# Substitutions in a nanobody modelled against a DUF35 domain-containing protein

Target, a DUF35 domain-containing protein from Micrococcaceae (possibly a single domain): MTSTASCTNTGIYRIIPSANGSFPLLPDSPRGSDATPLVRLSSTHLKNDPPTVDLSVALFEVSSPASKDFPGLALGQEATFDGYTIRITSICEGEVRFDLVQQPG

Starting nanobody: QVQLQESGGGLVQPGGSLRLSCAASGRISSKDLSSWFRQAPGKEREFVAVATWGGGSAFYADSVQGRFTVSRDDAKNTVYLQMNSLKPEDTAVYYCAIQQRTGPYESYTYWGQGTQVTVSS

The two are predicted to dock like this:
């Protein structure tokens, strides 16, 4: 049994919680005026069975900035925000990856 | 190419305030991400705040929420970090950064050289 079955090393987008200064950059919305949502890693729970992550998504709305929390996402689970849907594809020590399943427009 | 210069660091007593500046030059889009990070001796660099370069709102690390505020001056191409109610644990070198998209799945991050903030009685 591998100790890291959820650590697949697959997925186009990467979140590295230590401070390398890079955030995953989703494609821009065709609506044009809003900033693209920013996906942040809140916590990684590698000892859960299955392992999970908590994400926080910053929504840079012009009049009212907001965040949306997605706790307890395991491999293959999805989060939907502002017309985007992402799916967790890898949960590793020090790195989480996901794919973009749906985007606005 | 983007160049960043931080300033405004210094020595301050607990409970005091400082305002850091990050002056930018080069081509910067309103959708580029402007961020602040800090690194204390012997620790990994940690996230402090992020906003879009052109945006009005920022998001903060829990440890600084309610005490630190990001703002900007468009005419000077400068982003500020207002730090209030400073604590000894805020002691660190503070870095500003700008992240630009360079391809559909790629980006590049520019860093300043850092400015030292020391909170001590």
């Amino acid at each position: 049994m591998t100790s890291t079955a959820s650590c697949t090393n697959t997925g186009i987008y990467r979140i590295i919680p230590s401070a390398n200064g890079s955030f995953p950059l989703l494609p821009d919305s065709p609506r044009g005026s809003d900033a693209t949502p920013l996906v942040r890693l809140s916590s990684t729970h590698l000892k859960n069975d299955p392992p999970t992550v908590d994400l926080s998504v910053a929504l840079f709305e012009v009049s009212s900035p907001a965040s949306k929390d997605f706790p307890g996402l395991a491999l293959g689970q999805e989060a939907t925000f502002d017309g985007y849907t992402i799916r967790i594809t890898s949960i590793c020590e020090g790195e989480v990856r996901f794919d973009l399943v749906q985007q606005p427009g | 190419q983007v160049q960043l210069q931080e300033s405004g660091g210094g020595l301050v007593q607990p409970g005091g305030s400082l305002r850091l500046s990050c002056a930018a030059s080069g081509r910067i889009s309103s959708k580029d991400l402007s961020s602040w990070f800090r690194q204390a001796p012997g620790k990994e660099r940690e996230f402090v705040a992020v906003a879009t370069w052109g945006g009005g709102s920022a998001f903060y690390a829990d440890s600084v929420q309610g005490r630190f505020t990001v703002s900007r001056d468009d005419a000077k191409n400068t982003v500020y970090l207002q730090m209030n109610s400073l604590k000894p644990e805020d002691t660190a070198v503070y870095y500003c950064a700008i992240q630009q998209r360079t391809g559909p799945y790629e980006s590049y991050t520019y860093w300043g050289q850092g400015t030292q903030v020391t909170v001590s009685s």

The site centred on the target's loop from Gly21 to Asp28. Binder Leu33, Phe37, Phe47 and Val50 gathered around its Phe23, while Gln99, Arg101 and Thr109 of CDR3 hydrogen-bonded to its backbone. At the edges, binder Lys31 paired with target Asp28, Phe59 lay against target Phe60, and Tyr105 met target Ile12 and Tyr13. Numbering runs sequentially along each chain, without an antibody scheme.

Every structure and outcome here was computed, and none was confirmed by experiment. Each round altered the best design so far, called the reference. Substituted residues belong to the binder, and the residues they touch belong to the target.

Round 1. F59Y added a hydroxyl to a CDR2 ring that lay against Ala58, Phe60, Pro65 and Ala66. Q99L replaced a CDR3 glutamine that touched Ser22, Phe23 and Leu25 and hydrogen-bonded to the Phe23 backbone. Prediction placed the pair far below the reference, with no reliable pose. Leucine cannot make that side-chain bond, a plausible cost, although the tyrosine may also have contributed.

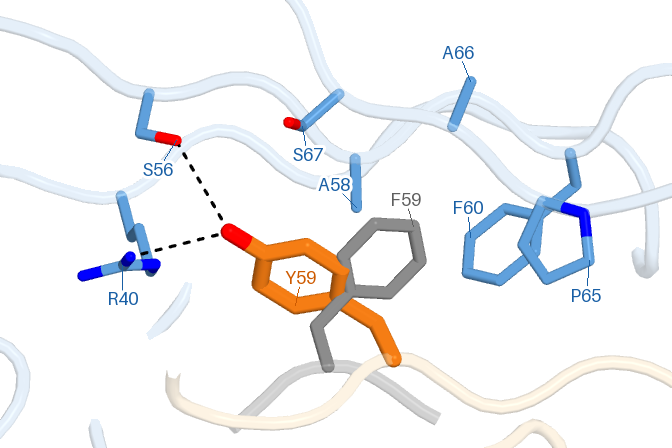
F59Y near target Ala58, Phe60, Pro65 and Ala66, with the old side chain gray, the new one orange and target residues blue. Here and below, any dashes link polar atoms that lie close in one sampled model; the text counts only contacts that most of the models share.

Round 2. T52M and A58T changed CDR2, where Thr52 only grazed Ala35 and Phe60 and binder Ala58 had no consistent partner. With both, the binder was predicted to grip better, and it became the reference. Met52 reached Ser33 and Asp34, while Thr58 merely brushed Pro65. Binder Lys31 gained target Ser33, and binder Leu33 lost target Leu25. Methionine's longer reach may have helped, but the two effects were not separated.

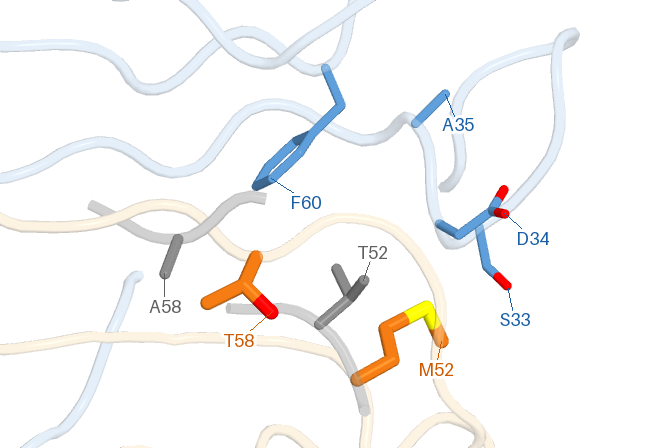
T52M and A58T with target Ser33, Asp34, Ala35 and Phe60.

Round 3. S107L enlarged a CDR3 serine that lightly touched Ser22 and Leu25. It amounted to a large downgrade in predicted binding, and the complex could not be modelled with confidence. Leucine may have crowded the target loop or disturbed the shape of CDR3.

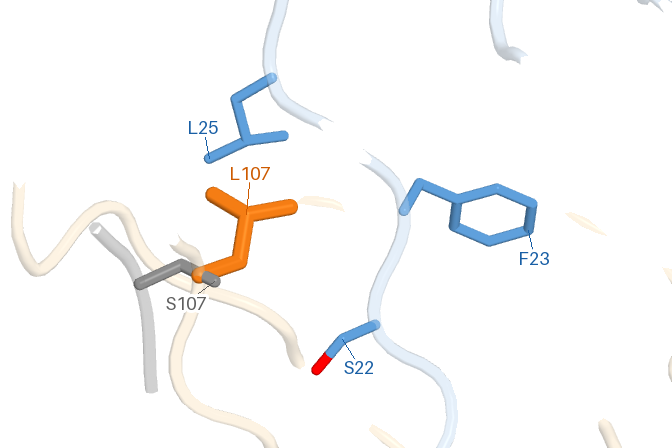
S107L, superimposed on the reference pose, with target Ser22, Phe23 and Leu25.

Round 4. M52W put an indole in place of the methionine resting on Ser33 and Asp34. Modelling ranked it above the reference, which it replaced. Trp52 spread across Leu25, Asp34, Thr36, Leu38 and Phe60 and hydrogen-bonded to the Thr36 backbone, while binder Gln99 regained contact with target Leu25. Tryptophan probably suited this spot because it combines a broad nonpolar face with a hydrogen-bond donor.

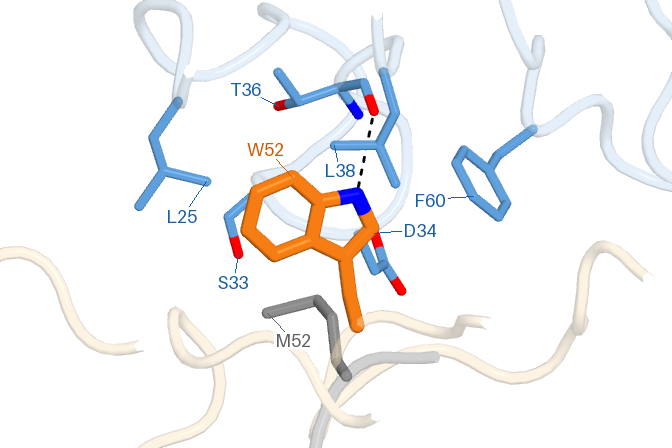
M52W with target Leu25, Ser33, Asp34, Thr36, Leu38 and Phe60.

Round 5. L33F enlarged a CDR1 leucine seated on Phe23 and Leu38, and Y105F removed the hydroxyl from the CDR3 ring beside Ile12 and Tyr13. The expected grip was much poorer. Phe105 kept both partners, but Phe33 exchanged Phe23 for Leu25. Binder Trp52 picked up target Ser33 but lost its hydrogen bond, and binder Ser57 and Phe59 left target Pro65. These changes suggested that the extra bulk at position 33 had displaced its neighbours.

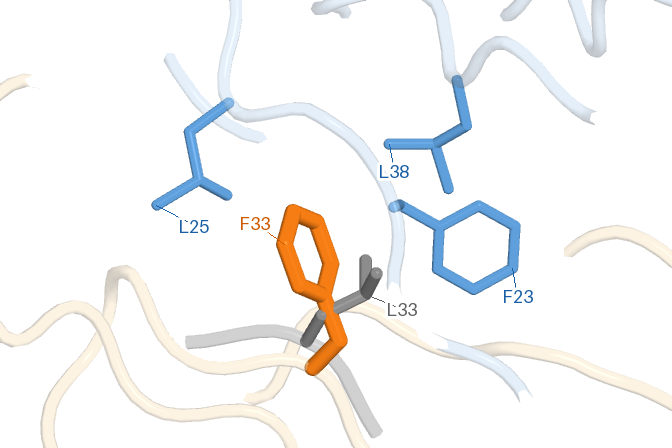
L33F with target Phe23, Leu25 and Leu38.

Round 6. V50S made a polar residue of the CDR2 valine touching Phe23 and Leu38. T109K replaced the CDR3 threonine that lay against Gly21 and bonded to its backbone. Together they were a severe computed downgrade and gave no dependable pose. Either the loss of nonpolar packing or the loss of a short hydrogen-bonding side chain could have been responsible.

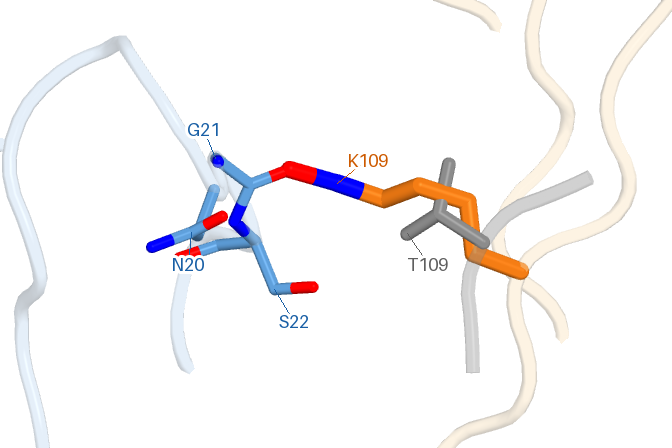
T109K with target Asn20, Gly21 and Ser22.

Round 7. W52F shrank the ring that spanned Leu25, Leu38 and Phe60 and bonded to Thr36. F59L removed the ring lying on Ala58, Phe60, Pro65 and Ser67. The prediction put this variant below the reference. Phe52 kept most of the packing but lost Leu25 and the hydrogen bond, and Leu59 traded Phe60 for Ala66. Binder Gln99 also lost target Leu25. The smaller side chains apparently covered the nonpolar surface less fully.

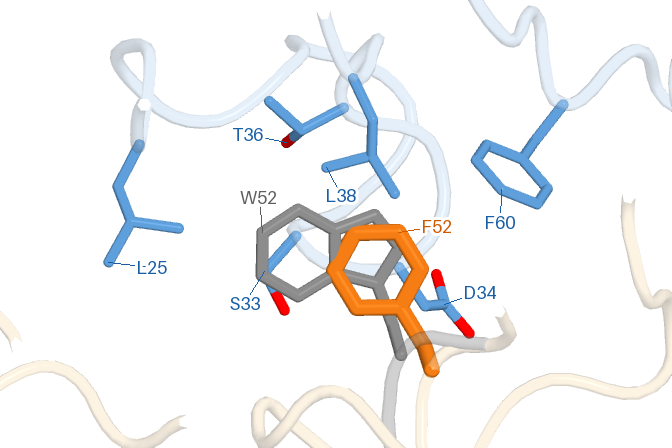
W52F with target Leu25, Ser33, Asp34, Thr36, Leu38 and Phe60.

Round 8. W52T restored the starting threonine in place of the indole and its contacts around Thr36, Leu38 and Phe60. With it, the binder held far less well in the model. Thr52 packed only against Asp34. Binder Ser57 gained target Phe60, but Ser57 and Phe59 lost target Pro65, and Gln99 lost target Leu25. This lone substitution showed how heavily the prediction depended on Trp52, presumably because threonine was too short to reach the nonpolar patch.

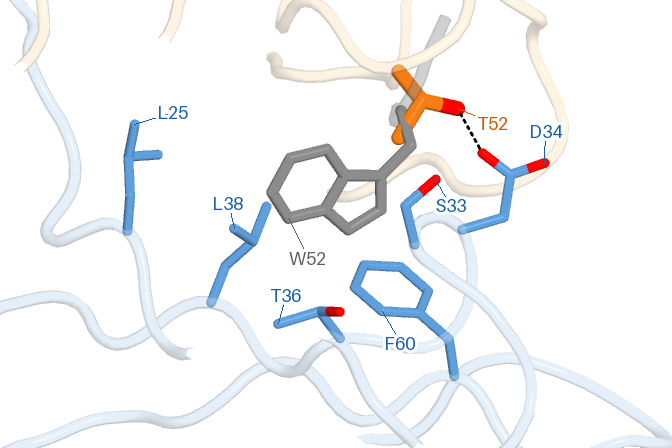
W52T with target Leu25, Ser33, Asp34, Thr36, Leu38 and Phe60.

Round 9. S30N altered a CDR1 serine at the fringe of Ser33, and L33R put a charge where leucine had met Phe23 and Leu38. The pair was a major downgrade to expected binding, and no trustworthy pose emerged. Burying arginine among nonpolar side chains was the likelier cause, though it was not tested alone.

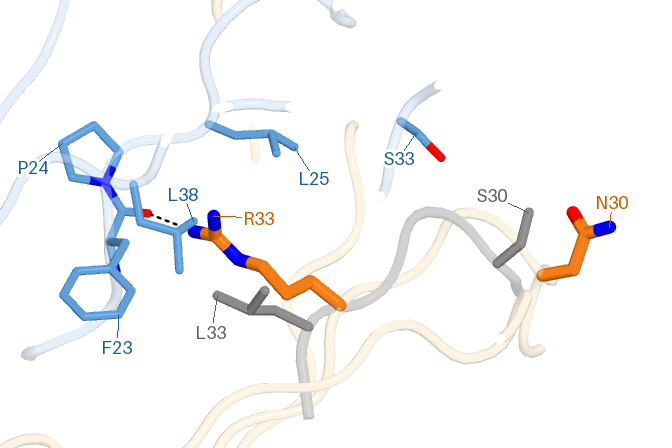
L33R and S30N with target Phe23, Pro24, Leu25, Ser33 and Leu38.

Round 10. T58L replaced a threonine that just brushed Pro65, and F59R replaced the ring against Ala58, Phe60, Pro65 and Ser67. Computation placed the variant far beneath the reference and left its position on the target uncertain. Arginine may have suited this largely nonpolar surface poorly, especially with target Arg40 nearby, although Leu58 could have shared the blame.

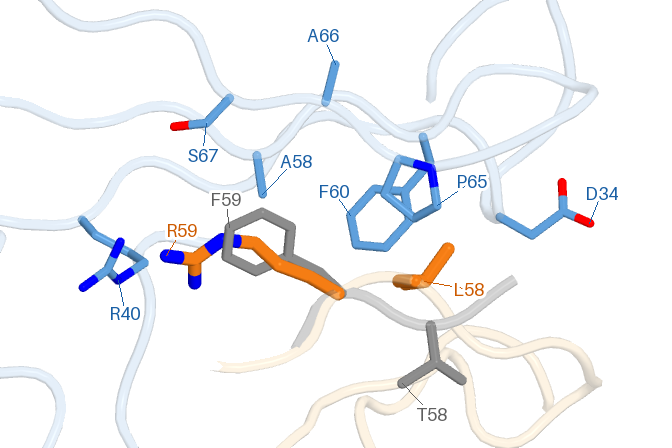
F59R and T58L, superimposed on the reference pose, with target Asp34, Arg40, Ala58, Phe60, Pro65, Ala66 and Ser67.

Round 11. K31N neutralised the CDR1 lysine that formed a salt bridge with Asp28 and touched Ser33. Y105N removed the ring from Ile12 and Tyr13. With these, the predicted grip was weaker. Asn31 only skimmed Ser33, while Asn105 touched Ile12 and hydrogen-bonded to Tyr13. Binder Ser57 also reached target Ser64. The new contacts seemingly did not repay the lost charge pair and ring packing.

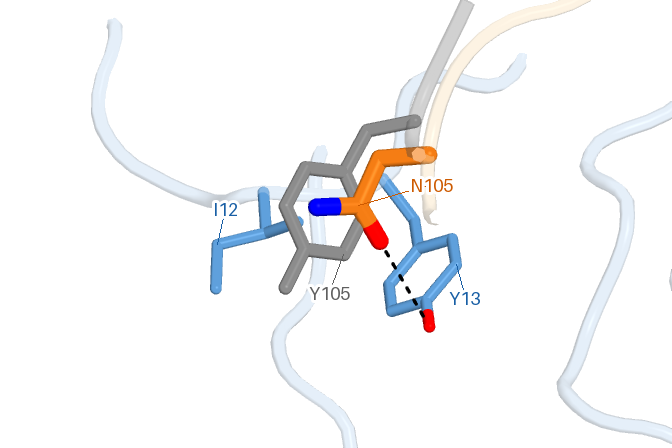
Y105N with target Ile12 and Tyr13.

Round 12. V50Y introduced a large ring where valine met Phe23 and Leu38, and Y105S left a small polar group where tyrosine met Ile12 and Tyr13. This was a steep downgrade in modelled binding, without a credible pose. Crowding at the centre, lost packing at the edge, or both might explain it.

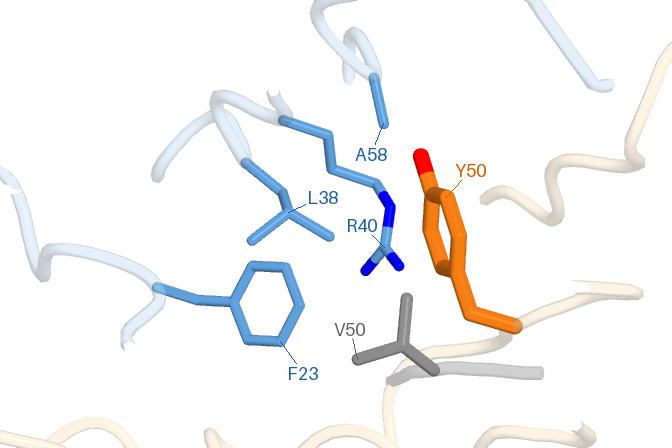
V50Y with target Phe23, Leu38, Arg40 and Ala58.

Round 13. W52S removed the indole from the surface around Thr36, Leu38 and Phe60, while S57L enlarged a CDR2 serine resting on Pro65. The variant was predicted to fall far below the reference. Ser52 scarcely reached Asp34. Leu57 found Leu38, but binder Leu33 lost that partner, and binder Phe59 gave up target Phe60 and Pro65 for Arg40. A neighbouring leucine apparently could not stand in for the tryptophan.

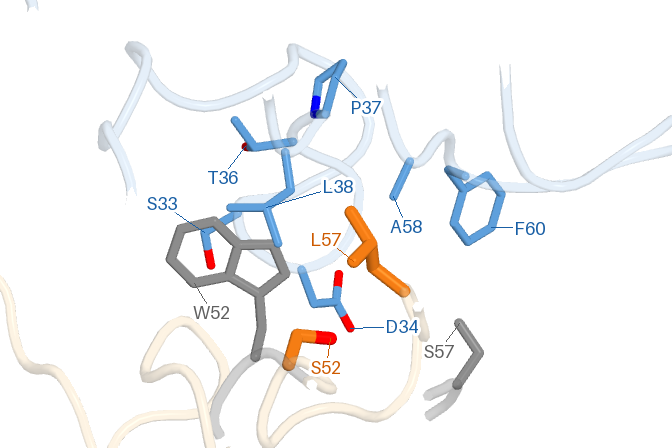
W52S and S57L with target Ser33, Asp34, Thr36, Pro37, Leu38, Ala58 and Phe60.

Round 14. G55K and G56Y added side chains to CDR2 glycines that made only glancing contact with Asp34. The binder was expected to grip about as well as before, and the reference was retained. Lys55 touched Ala35, while Tyr56 found no steady partner. Binder Ser30 hydrogen-bonded to target Asp34, binder Lys31 packed against it, and binder Trp52 reached target Ala35. The added contacts brought no clear gain, perhaps because they lay at the exposed rim.

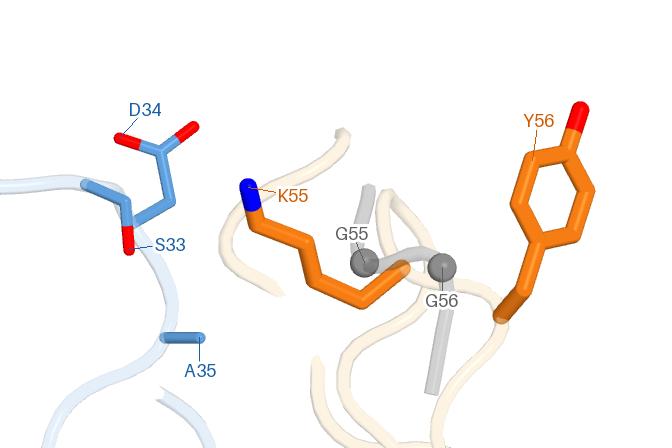
G55K and G56Y with target Ser33, Asp34 and Ala35.

Round 15. W52Q exchanged the indole on Thr36, Leu38 and Phe60 for a flexible amide, and T109E put an acid where threonine had bonded to the Gly21 backbone. The result was a large predicted downgrade, and the binder shifted on the target. Gln52 touched only Asp34, while Glu109 met Phe23 and formed a salt bridge with Arg40. Binder Lys31, Phe37 and Gln99 lost target Asp28, Gly21 and Ser22, respectively. The new charge pair apparently could not offset the disrupted contacts.

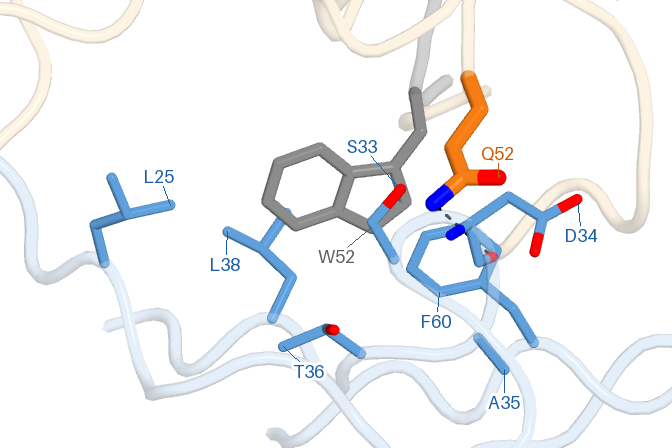
W52Q with target Leu25, Ser33, Asp34, Ala35, Thr36, Leu38 and Phe60.

Round 16. V50W replaced the valine on Phe23 and Leu38 with tryptophan, and Y105L replaced the tyrosine on Ile12 and Tyr13 with leucine. The calculation put the pair far under the reference and found no convincing pose. As in round 12, a large ring at position 50 may have overfilled the centre, but again position 105 had changed too.

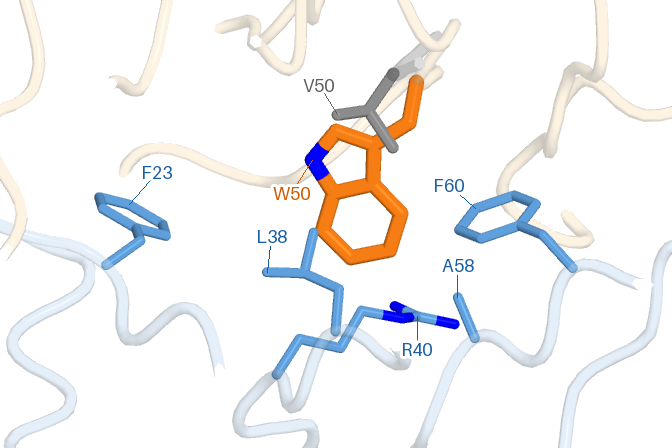
V50W with target Phe23, Leu38, Arg40, Ala58 and Phe60.

Round 17. T58A returned the threonine that brushed Pro65 to alanine, and Y105L again replaced the ring on Ile12 and Tyr13. With these, the modelled grip improved, and the variant became the reference. Leu105 kept both partners, and binder Ala58 grazed Phe60. Binder Ser57 and Phe59 left target Pro65, while Gly56 and Ser57 formed hydrogen bonds with target Glu61. This resettling of CDR2 may explain the gain, though neither substitution could be credited alone. The tolerance of Leu105 here pointed to V50W as the main problem in round 16.

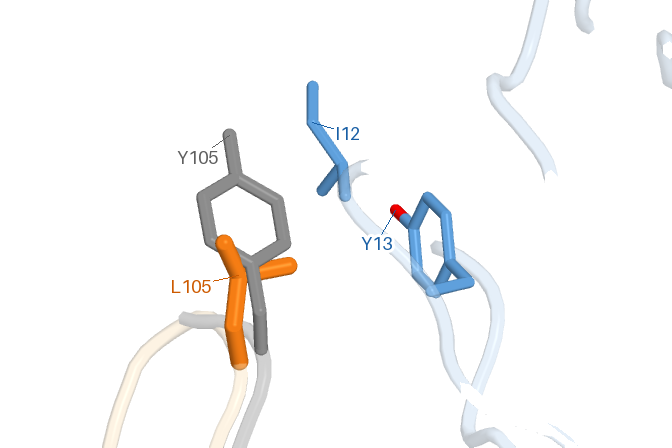
Y105L with target Ile12 and Tyr13.

The round 17 design was the best overall. It differed from the start only by T52W and Y105L, had a confidently modelled interface, and was predicted to bind far better.

Final nanobody: QVQLQESGGGLVQPGGSLRLSCAASGRISSKDLSSWFRQAPGKEREFVAVAWWGGGSAFYADSVQGRFTVSRDDAKNTVYLQMNSLKPEDTAVYYCAIQQRTGPLESYTYWGQGTQVTVSS

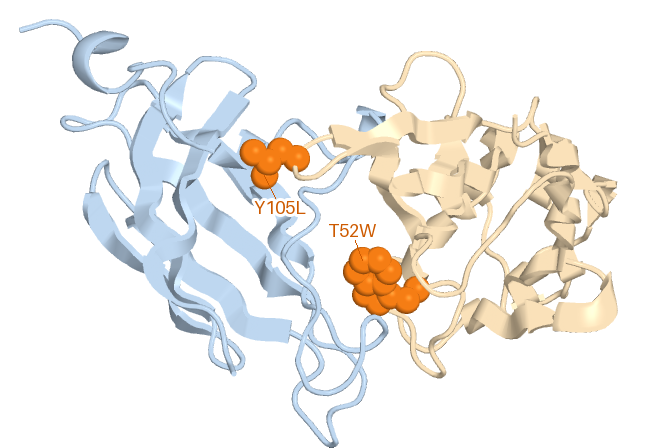
The final complex, with the target pale blue, the binder pale orange and the side chains that differ from the start as orange spheres.

For this target, the predictions most clearly favored tryptophan at binder position 52, covering target Leu38 and Phe60 and bonding to the Thr36 backbone. Every design with a smaller residue there fared less well. They also favored moderate nonpolar side chains, binder Leu33 and Val50, against target Phe23 and Leu38, with binder Phe59 beside target Phe60. Binder position 105 accepted leucine against target Ile12 and Tyr13, so a ring was not essential there.

Around this core, the favored design kept binder Gln99, Arg101 and Thr109 bonded to the target loop's backbone, Lys31 paired with target Asp28, and Gly56 and Ser57 bonded to target Glu61. Its framework residues Phe37, Arg45, Phe47 and Trp111 also made contact but were never varied. The predictions argued directly against leucine at binder position 107. On the weaker evidence of paired substitutions, they also argued against rings or polar groups at binder positions 33 and 50, charges at 59 and 109, and giving up Lys31 or Gln99.